Designing a minibinder for a Rheinheimera nucleoside-binding protein

The target is a nucleoside-binding protein from Rheinheimera.

Target sequence: MKTTILWSLLAGCCFNSHAAINWQQASLTYLYGTEYRIGDPKRHVLTLEHAANTSWGDSFLFIDHSVSSRKDHLSYGEWSPRFSLGKNTSWQLAGGLLKDVLLASTIEQGERFTNFLYGVGLDLAIPGMKFTQLNLYRRQNDIGANNYQATLAWALPLQFGAQAVLYDGFIDYSSAHGEKATSVNFTSQLKFPIQHWLGVQDQVYLGTEISLWRNKYHIPNSAAVKSNEVNVNFLLKWLF

Starting binder: QSADDLFDDVLDKLLKAPGNKEAARNLARAFAAEGEDDPEILELLKEFGITPEQLRDFVLMIQQR

The two are predicted to dock like this:
């Protein structure tokens, strides 16, 4: 009885701190592209995403599953929870560019590695942007030496007459370490709503994803191993 | 062989690959997995001291978004 009461009180403390979810969104994206570097150049990719804004901060999760022409199935995922100092302290920022400071983290899960990233997030107030986030990370790599990463992410809603357009994306700058070169991933999407054409209530996008890599996966670009990439995917995205 | 040793070994061999267009094309085919059964690609991998298994493991260790 006394032990059961103690466990109930401990469980209550742990679970009574449930975050309120201000909003959340799941999505499924299909991508097809033909100019991927490092591995099969032609890939079909399915991406499952979940984003949430909470009383304590925010969370972003995705899982990519790609299929190559030789029956290779590769999975890669990331989970990026961020703890907001603005939401969880009495700290008030003066008006201006900086909206919030966060403790940022990411778990990167590949087929044969797990990386941990941790650092500081900055939420920026840029006119016209739905959001602009800058995360500065220390990278604890499973394979190879540790390094640093900066991640800029944005979403820009645009309107051309009656036509809505969403431009969003990210830039990852991952520092050189050992013989691994500095790697840059600039990936963005240009998305056009089509749910009204399809007669469905859920948001559906048609569009493109454009990926620009320099030294993809930290491999120095060379004639023998081409690691600089320009790839344009066909994109179909369903938000549910 | 440890994952760090395999990664460094394969990367070093790839960085020292010949700069001629034919060798570079054959390595690109091996990375694309189009030529894993091709005798010419297998011979090229032998010349670099890379097994097909090592190349596959290397790909699995680097695949990201």
């Amino acid at each position: 009885m006394k032990t059961t009461i103690l466990w109930s009180l401990l469980a209550g403390c742990c679970f009574n701190s449930h975050a309120a979810i201000n909003w959340q969104q799941a999505s499924l994206t299909y991508l097809y592209g033909t100019e991927y570097r490092i591995g099969d150049p032609k890939r079909h990719v399915l991406t499952l995403e979940h984003a949430a804004n909470t009383s304590w901060g925010d969370s972003f999760l995705f899982i990519d599953h790609s299929v190559s022409s030789r029956k290779d199935h590769l999975s890669y995922g990331e989970w990026s929870p961020r703890f907001s100092l603005g939401k969880n302290t009495s700290w008030q920022l003066a008006g201006g560019l900086l909206k919030d400071v966060l403790l940022a983290s990411t778990i990167e899960q590949g087929e044969r590695f797990t990386n941990f990233l941790y650092g500081v997030g900055l939420d920026l107030a840029i006119p016209g942007m739905k959001f602009t986030q800058l995360n500065l990370y220390r990278r604890q790599n499973d394979i190879g030496a540790n390094n640093y990463q900066a991640t800029l992410a944005w979403a820009l809603p645009l309107q051309f007459g009656a036509q809505a357009v969403l431009y969003d994306g990210f830039i990852d700058y991952s520092s050189a370490h050992g013989e691994k070169a500095t790697s840059v991933n600039f990936t963005s999407q240009l998305k056009f709503p089509i749910q009204h054409w399809l007669g469905v209530q859920d948001q559906v996008y048609l569009g493109t994803e454009i990926s620009l890599w320099r030294n993809k996966y930290h491999i120095p670009n060379s004639a023998a191993v081409k690691s600089n990439e320009v790839n344009v995917n066909f994109l179909l995205k369903w938000l549910f | 062989q440890s994952a760090d040793d395999l990664f460094d070994d394969v990367l070093d061999k790839l960085l020292k690959a010949p700069g001629n267009k034919e060798a570079a094309r054959n390595l690109a085919r091996a990375f694309a997995a189009e030529g894993e059964d091709d005798p010419e690609i297998l011979e090229l991998l032998k010349e670099f001291g890379i097994t097909p298994e090592q190349l596959r493991d290397f790909v699995l260790m680097i695949q990201q978004r």

All structures and binding effects here are predictions from computer-generated interfaces, not measurements.

1. Would A24Y+I62W be a predicted gain or loss for binding? A loss, so the starting design remains the incumbent, or running best. Binder A24 lies against the target's A223 and A224, and binder I62 against its Y217. The variant cannot be placed reliably. Large aromatic rings may crowd these loop contacts, though either mutation could be responsible.

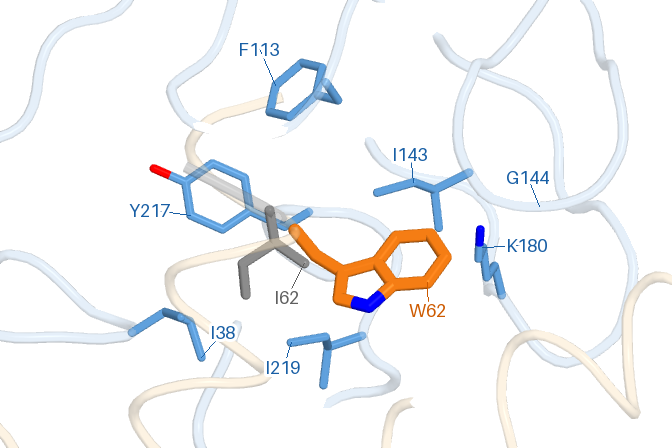
I62W laid onto the starting pose near target Y217 and I219, with the old side chain gray, the new one orange and target residues blue. In every panel, a dashed line is a polar contact in that particular model; the discussion ignores those that don't recur across predictions.

2. Is the binder predicted to bind better with F31T+A33D? No, worse. Binder F31, in helix 2, touches target I38 and V225, and the backbone of binder A33 hydrogen-bonds to target R70. No dependable pose emerges. Aspartate might seem a natural partner for that arginine, but threonine offers far less hydrophobic surface than phenylalanine, which could outweigh any attraction.

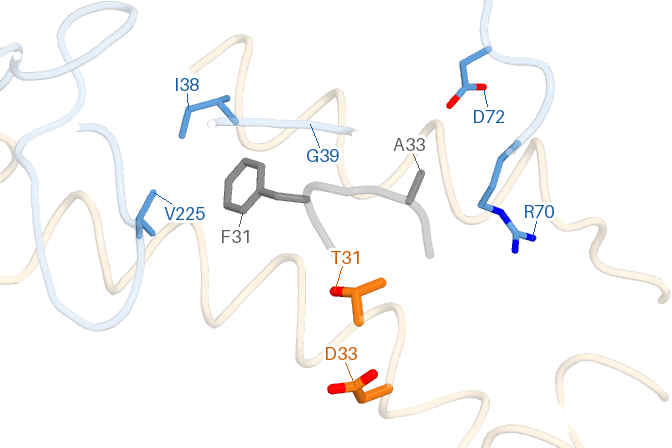
F31T+A33D laid onto the starting pose, with target I38, R70 and V225.

3. What consequence is A33G expected to have for binding? It becomes weaker, and the binder's placement turns uncertain. Glycine keeps the backbone that bonds to target R70 but removes the methyl group that can rest against it. Lost contact or a looser loop may explain the result in this sequence.

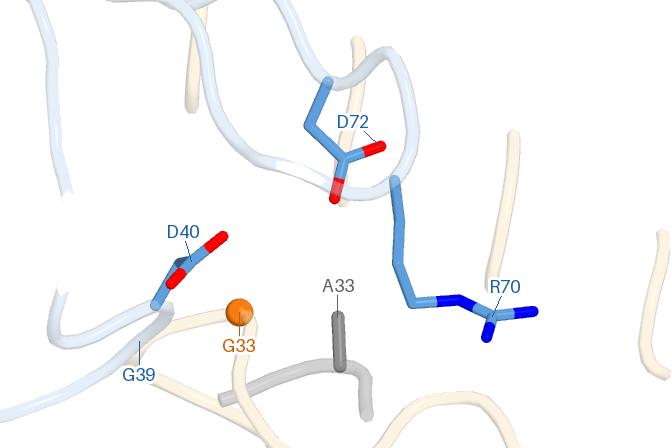
A33G laid onto the starting pose, with target D40, R70 and D72.

4. How would you sum up the predicted effect of D4G+L15E? Reduced binding. In helix 1, binder D4 hydrogen-bonds to the backbone of target G144, and binder L15 leans on target P220. The variant has no trustworthy pose. Glycine cannot make that side-chain bond and glutamate puts charge at a nonpolar contact, so both are suspects.

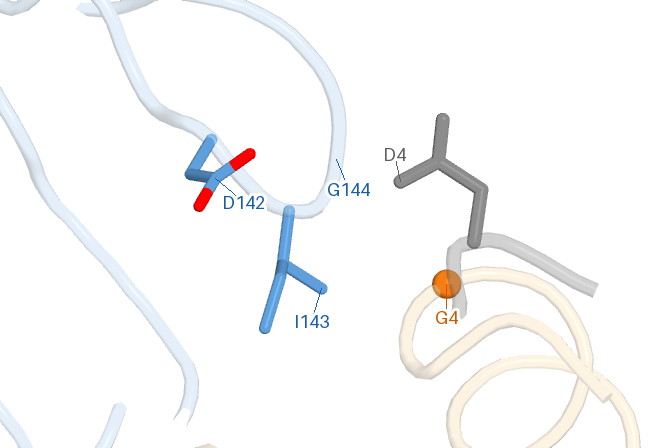
D4G, with target D142, I143 and G144.

5. In the model, is F7Y+I62V a gain or a loss? A large gain, and this variant becomes the incumbent. Binder Y7 still meets target I143 and K180, and binder V62 still meets target Y217. Elsewhere, binder L60 gains a backbone hydrogen bond with target R112, binder A32 reaches target D40, and binder F31 trades its hydrogen bond with target G39 for packing. An unfavorable approach of binder D12 to target E179 disappears. The binder seems to settle differently, though neither mutation can be credited alone.

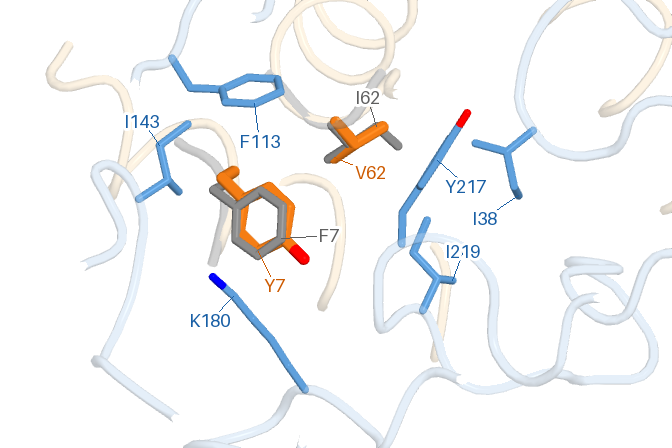
F7Y+I62V, with target I143, K180 and Y217.

6. Should the binder bind better with R56K+V62I, according to the prediction? No, worse. Binder R56 forms a salt bridge with target D72, whereas the shorter lysine only grazes it. The restored I62 still touches target Y217, but the binder loses contacts from L11, F31 and A32 to target I219, G39 and D40, respectively. Either the lost bridge or the extra bulk at 62 could be the cause.

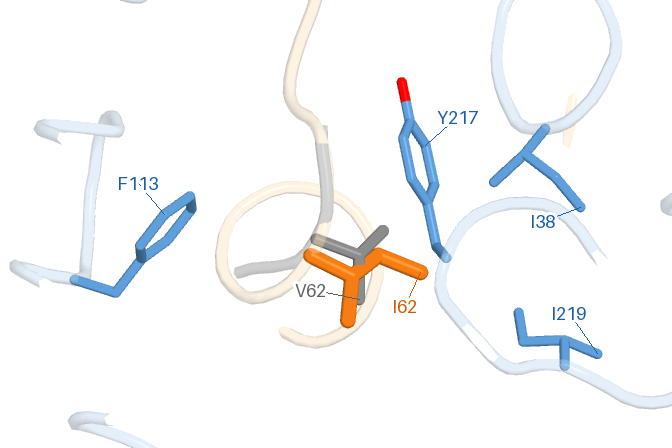
V62I, with target F113, Y217 and I219.

7. What does A33G+M61L do to predicted binding? It strengthens it, and both mutations carry forward. Binder A33 has only a faint contact with target R70 in the incumbent, but G33 hydrogen-bonds to it through the backbone, and binder D37 adds a salt bridge to the same arginine. In helix 4, binder L61 keeps methionine's contact with target I143 and also reaches target R112. Since A33G alone hurts the starting design, either its effect depends on the surrounding sequence or M61L compensates.

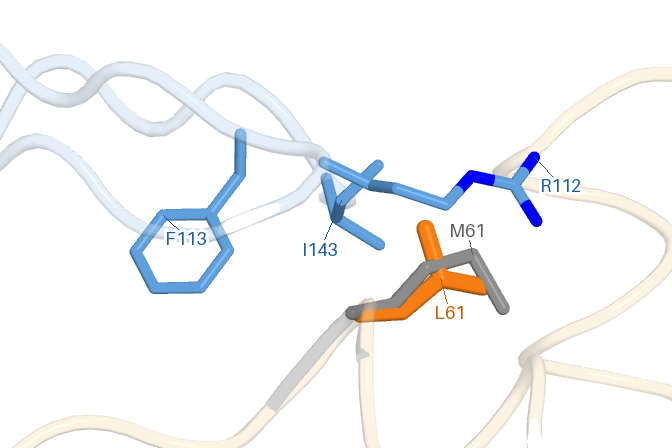
M61L, with target R112, F113 and I143.

8. What is the computed verdict on L11R+L14V? Greatly reduced binding. Binder L11 only skims target I219 and P220, and R11 forms a salt bridge with target E179 instead. However, binder V14 hardly reaches target V225, which leucine covers. Binder L15 also leaves target P220, and binder L60 loses its backbone bond to target R112. The new charge pair apparently cannot repay these losses.

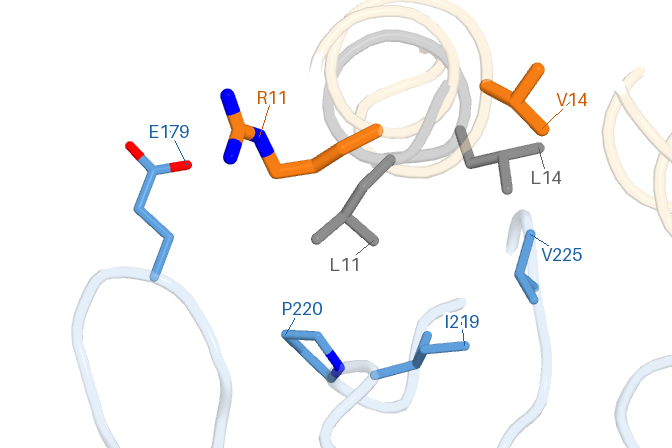
L11R+L14V, with target E179, I219, P220 and V225.

9. Would A32G+R65S be expected to bring a gain or a loss? A large loss, with no reliable placement. Binder A32 rests against target D40. The binder's terminal R65 lies against F62 and Y76 on the target's strands and forms a salt bridge with target D64. Serine has neither the reach nor the charge for this job, although glycine may also loosen the end of helix 2.

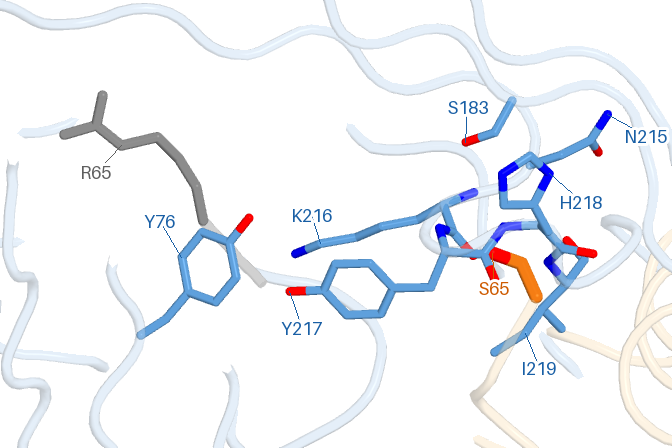
R65S laid onto the incumbent's pose, with target Y76, N215 and Y217.

10. Does the modelled binder bind better with L11M+A32Q? No, much worse. Binder M11, like leucine, just brushes target I219 and P220. Binder Q32 contacts target R37 in place of D40, while the binder's E34 and D37 lose their hold on target R70. The longer glutamine may displace the adjoining loop, but its effect is not isolated.

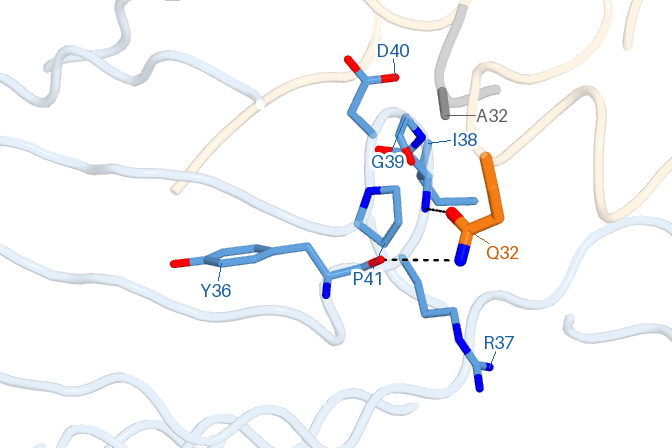
A32Q, with target R37, G39 and D40.

11. What follows for predicted binding from A3E+D57Q? It becomes much weaker, and the pose is uncertain. Binder A3 sits at the fringe of target R112 and I143, while binder D57 makes a salt bridge with that arginine. Neutral glutamine cannot preserve the charge pairing, and glutamate at position 3 does not appear to replace it.

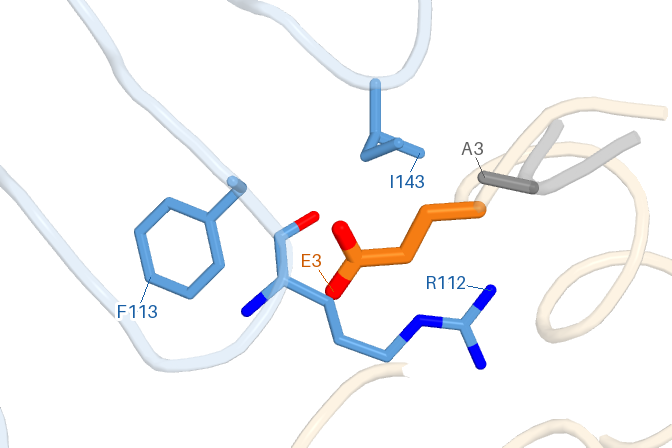
A3E laid onto the incumbent's pose, with target R112, F113 and I143.

12. How does L27V come out in the prediction? With enhanced binding, making it the incumbent. At this helix 2 position, leucine and valine alike scarcely meet target A224 and V225, so direct contact does not explain the gain. Binder L15 moves from target P220 to V225, replacing binder L14 there. Binder V59 reaches target G39, and binder Q63 hydrogen-bonds to target S66. The smaller side chain may act by adjusting how the helices sit.

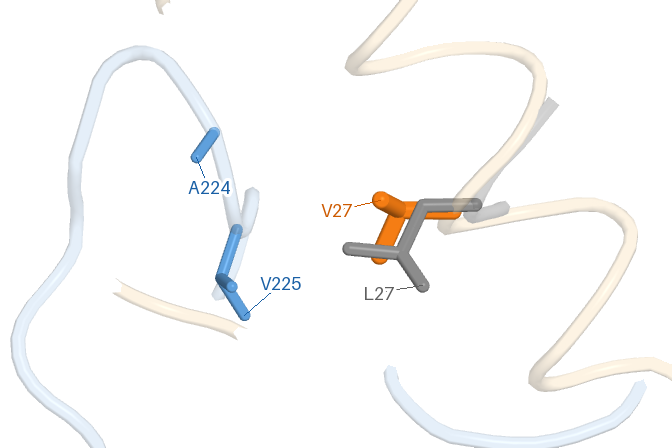
L27V, with target A224 and V225.

13. Is A28N a computed gain or loss? A loss. Binder A28 has no consistent target contact, and asparagine only brushes target G39. Binder L14 and L15 return to their previous partners, and binder Q63 gives up its bond to target S66 while touching target Y217. Asparagine suits helices less well than alanine and may undo the preceding adjustment.

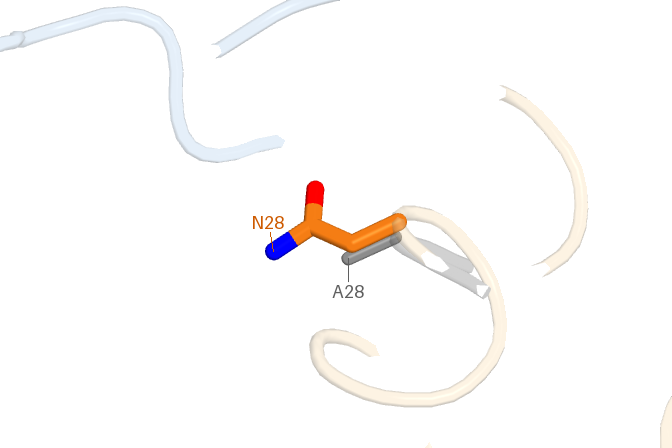
A28N, with no target residue close enough to be drawn.

14. Is better binding predicted with L61Y+R65F? No, far worse, and without a credible pose. Binder L61 lies against target R112, where tyrosine may be too bulky. Binder R65 nestles among target F62, Y76 and F170 while pairing with target D64. Phenylalanine might suit the aromatic neighbors but cannot form the salt bridge, a shortcoming it shares with serine.

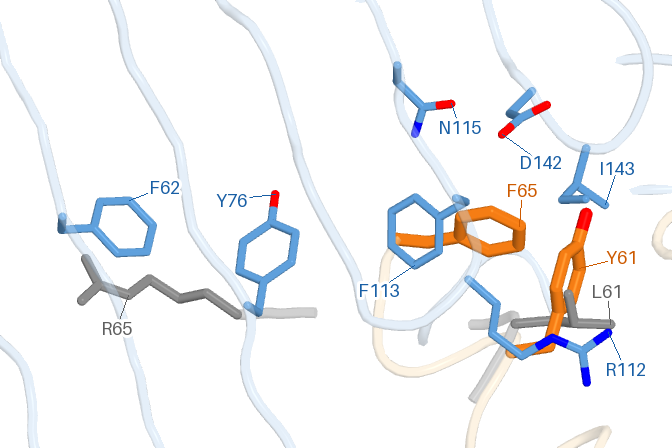
L61Y+R65F laid onto the incumbent's pose, with target F62, Y76, R112 and I143.

15. What effect is F58E+V59T predicted to have? Binding becomes far weaker, and the model cannot settle on a placement. Binder F58 contacts target I219, and binder V59 contacts target G39. Swapping these for a charged and a polar side chain probably weakens hydrophobic packing along helix 4, though their shares cannot be separated.

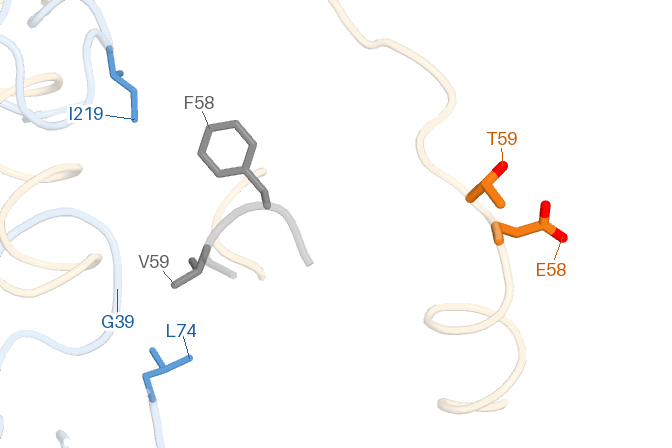
F58E+V59T laid onto the incumbent's pose, with target G39, L74 and I219.

16. How would you summarize the expected effect of P18S+A32Q? Sharply reduced binding. Binder P18 hardly meets target A224, whereas serine hydrogen-bonds to that residue's backbone and to target S222. Yet binder Q32 makes only glancing contacts around target D40, and the salt bridge from binder D37 to target R70 disappears again. Both A32Q variants lose this bridge, which casts suspicion on glutamine without proving it responsible.

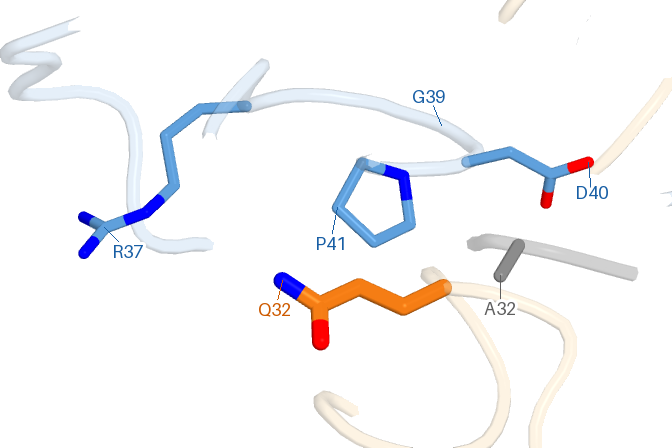
A32Q, with target R37, G39, D40 and P41.

The best design overall is variant 12, which carries F7Y+L27V+A33G+M61L+I62V. It has a confidently modelled interface and is predicted to bind far better than the start.

Final binder: QSADDLYDDVLDKLLKAPGNKEAARNVARAFAGEGEDDPEILELLKEFGITPEQLRDFVLLVQQR

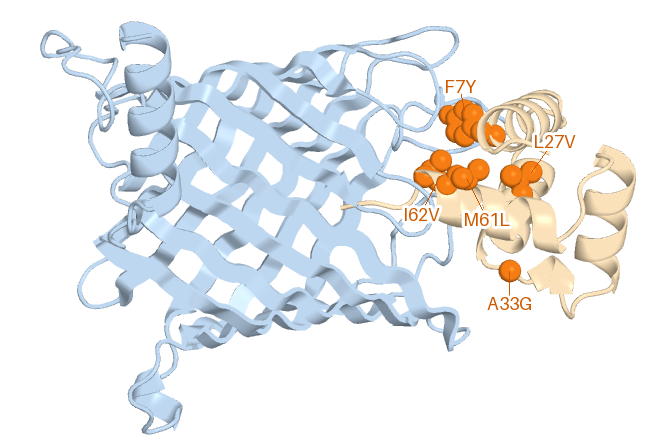
The whole final complex, with the target pale blue, the binder pale orange and the side chains that differ from the start as orange spheres.

The predictions favor a binder whose tail reaches the target's strands. Binder R65 supplies a long, positive side chain for target D64 and the aromatic F62, Y76 and F170, while the binder's glutamines at 63 and 64 hydrogen-bond to target S66 and Y76. Along helix 4, the favored pattern is acidic D57 and leucines at 60 and 61 against target R112, with hydrophobic F58, V59 and V62 against target I219, G39 and Y217, respectively.

The target's loops also take nonpolar contacts: binder Y7 at target I143 and K180, binder L11 and L15 at target I219 and V225, and binder F31 at target I38. Binder D4 bonds to the backbone of target G144. Small residues are favored at binder positions 28, 32 and 33, with acidic D37 paired to target R70, and valine is preferred to leucine at 27.

Most mutations come in pairs, so the cautions are tentative. The predictions argue against removing the charges at binder positions 57 and 65, making hydrophobic contacts polar, or adding bulk at 24, 32, 61 and 62. They also disfavor buying a new hydrogen bond or salt bridge at the expense of the existing fit.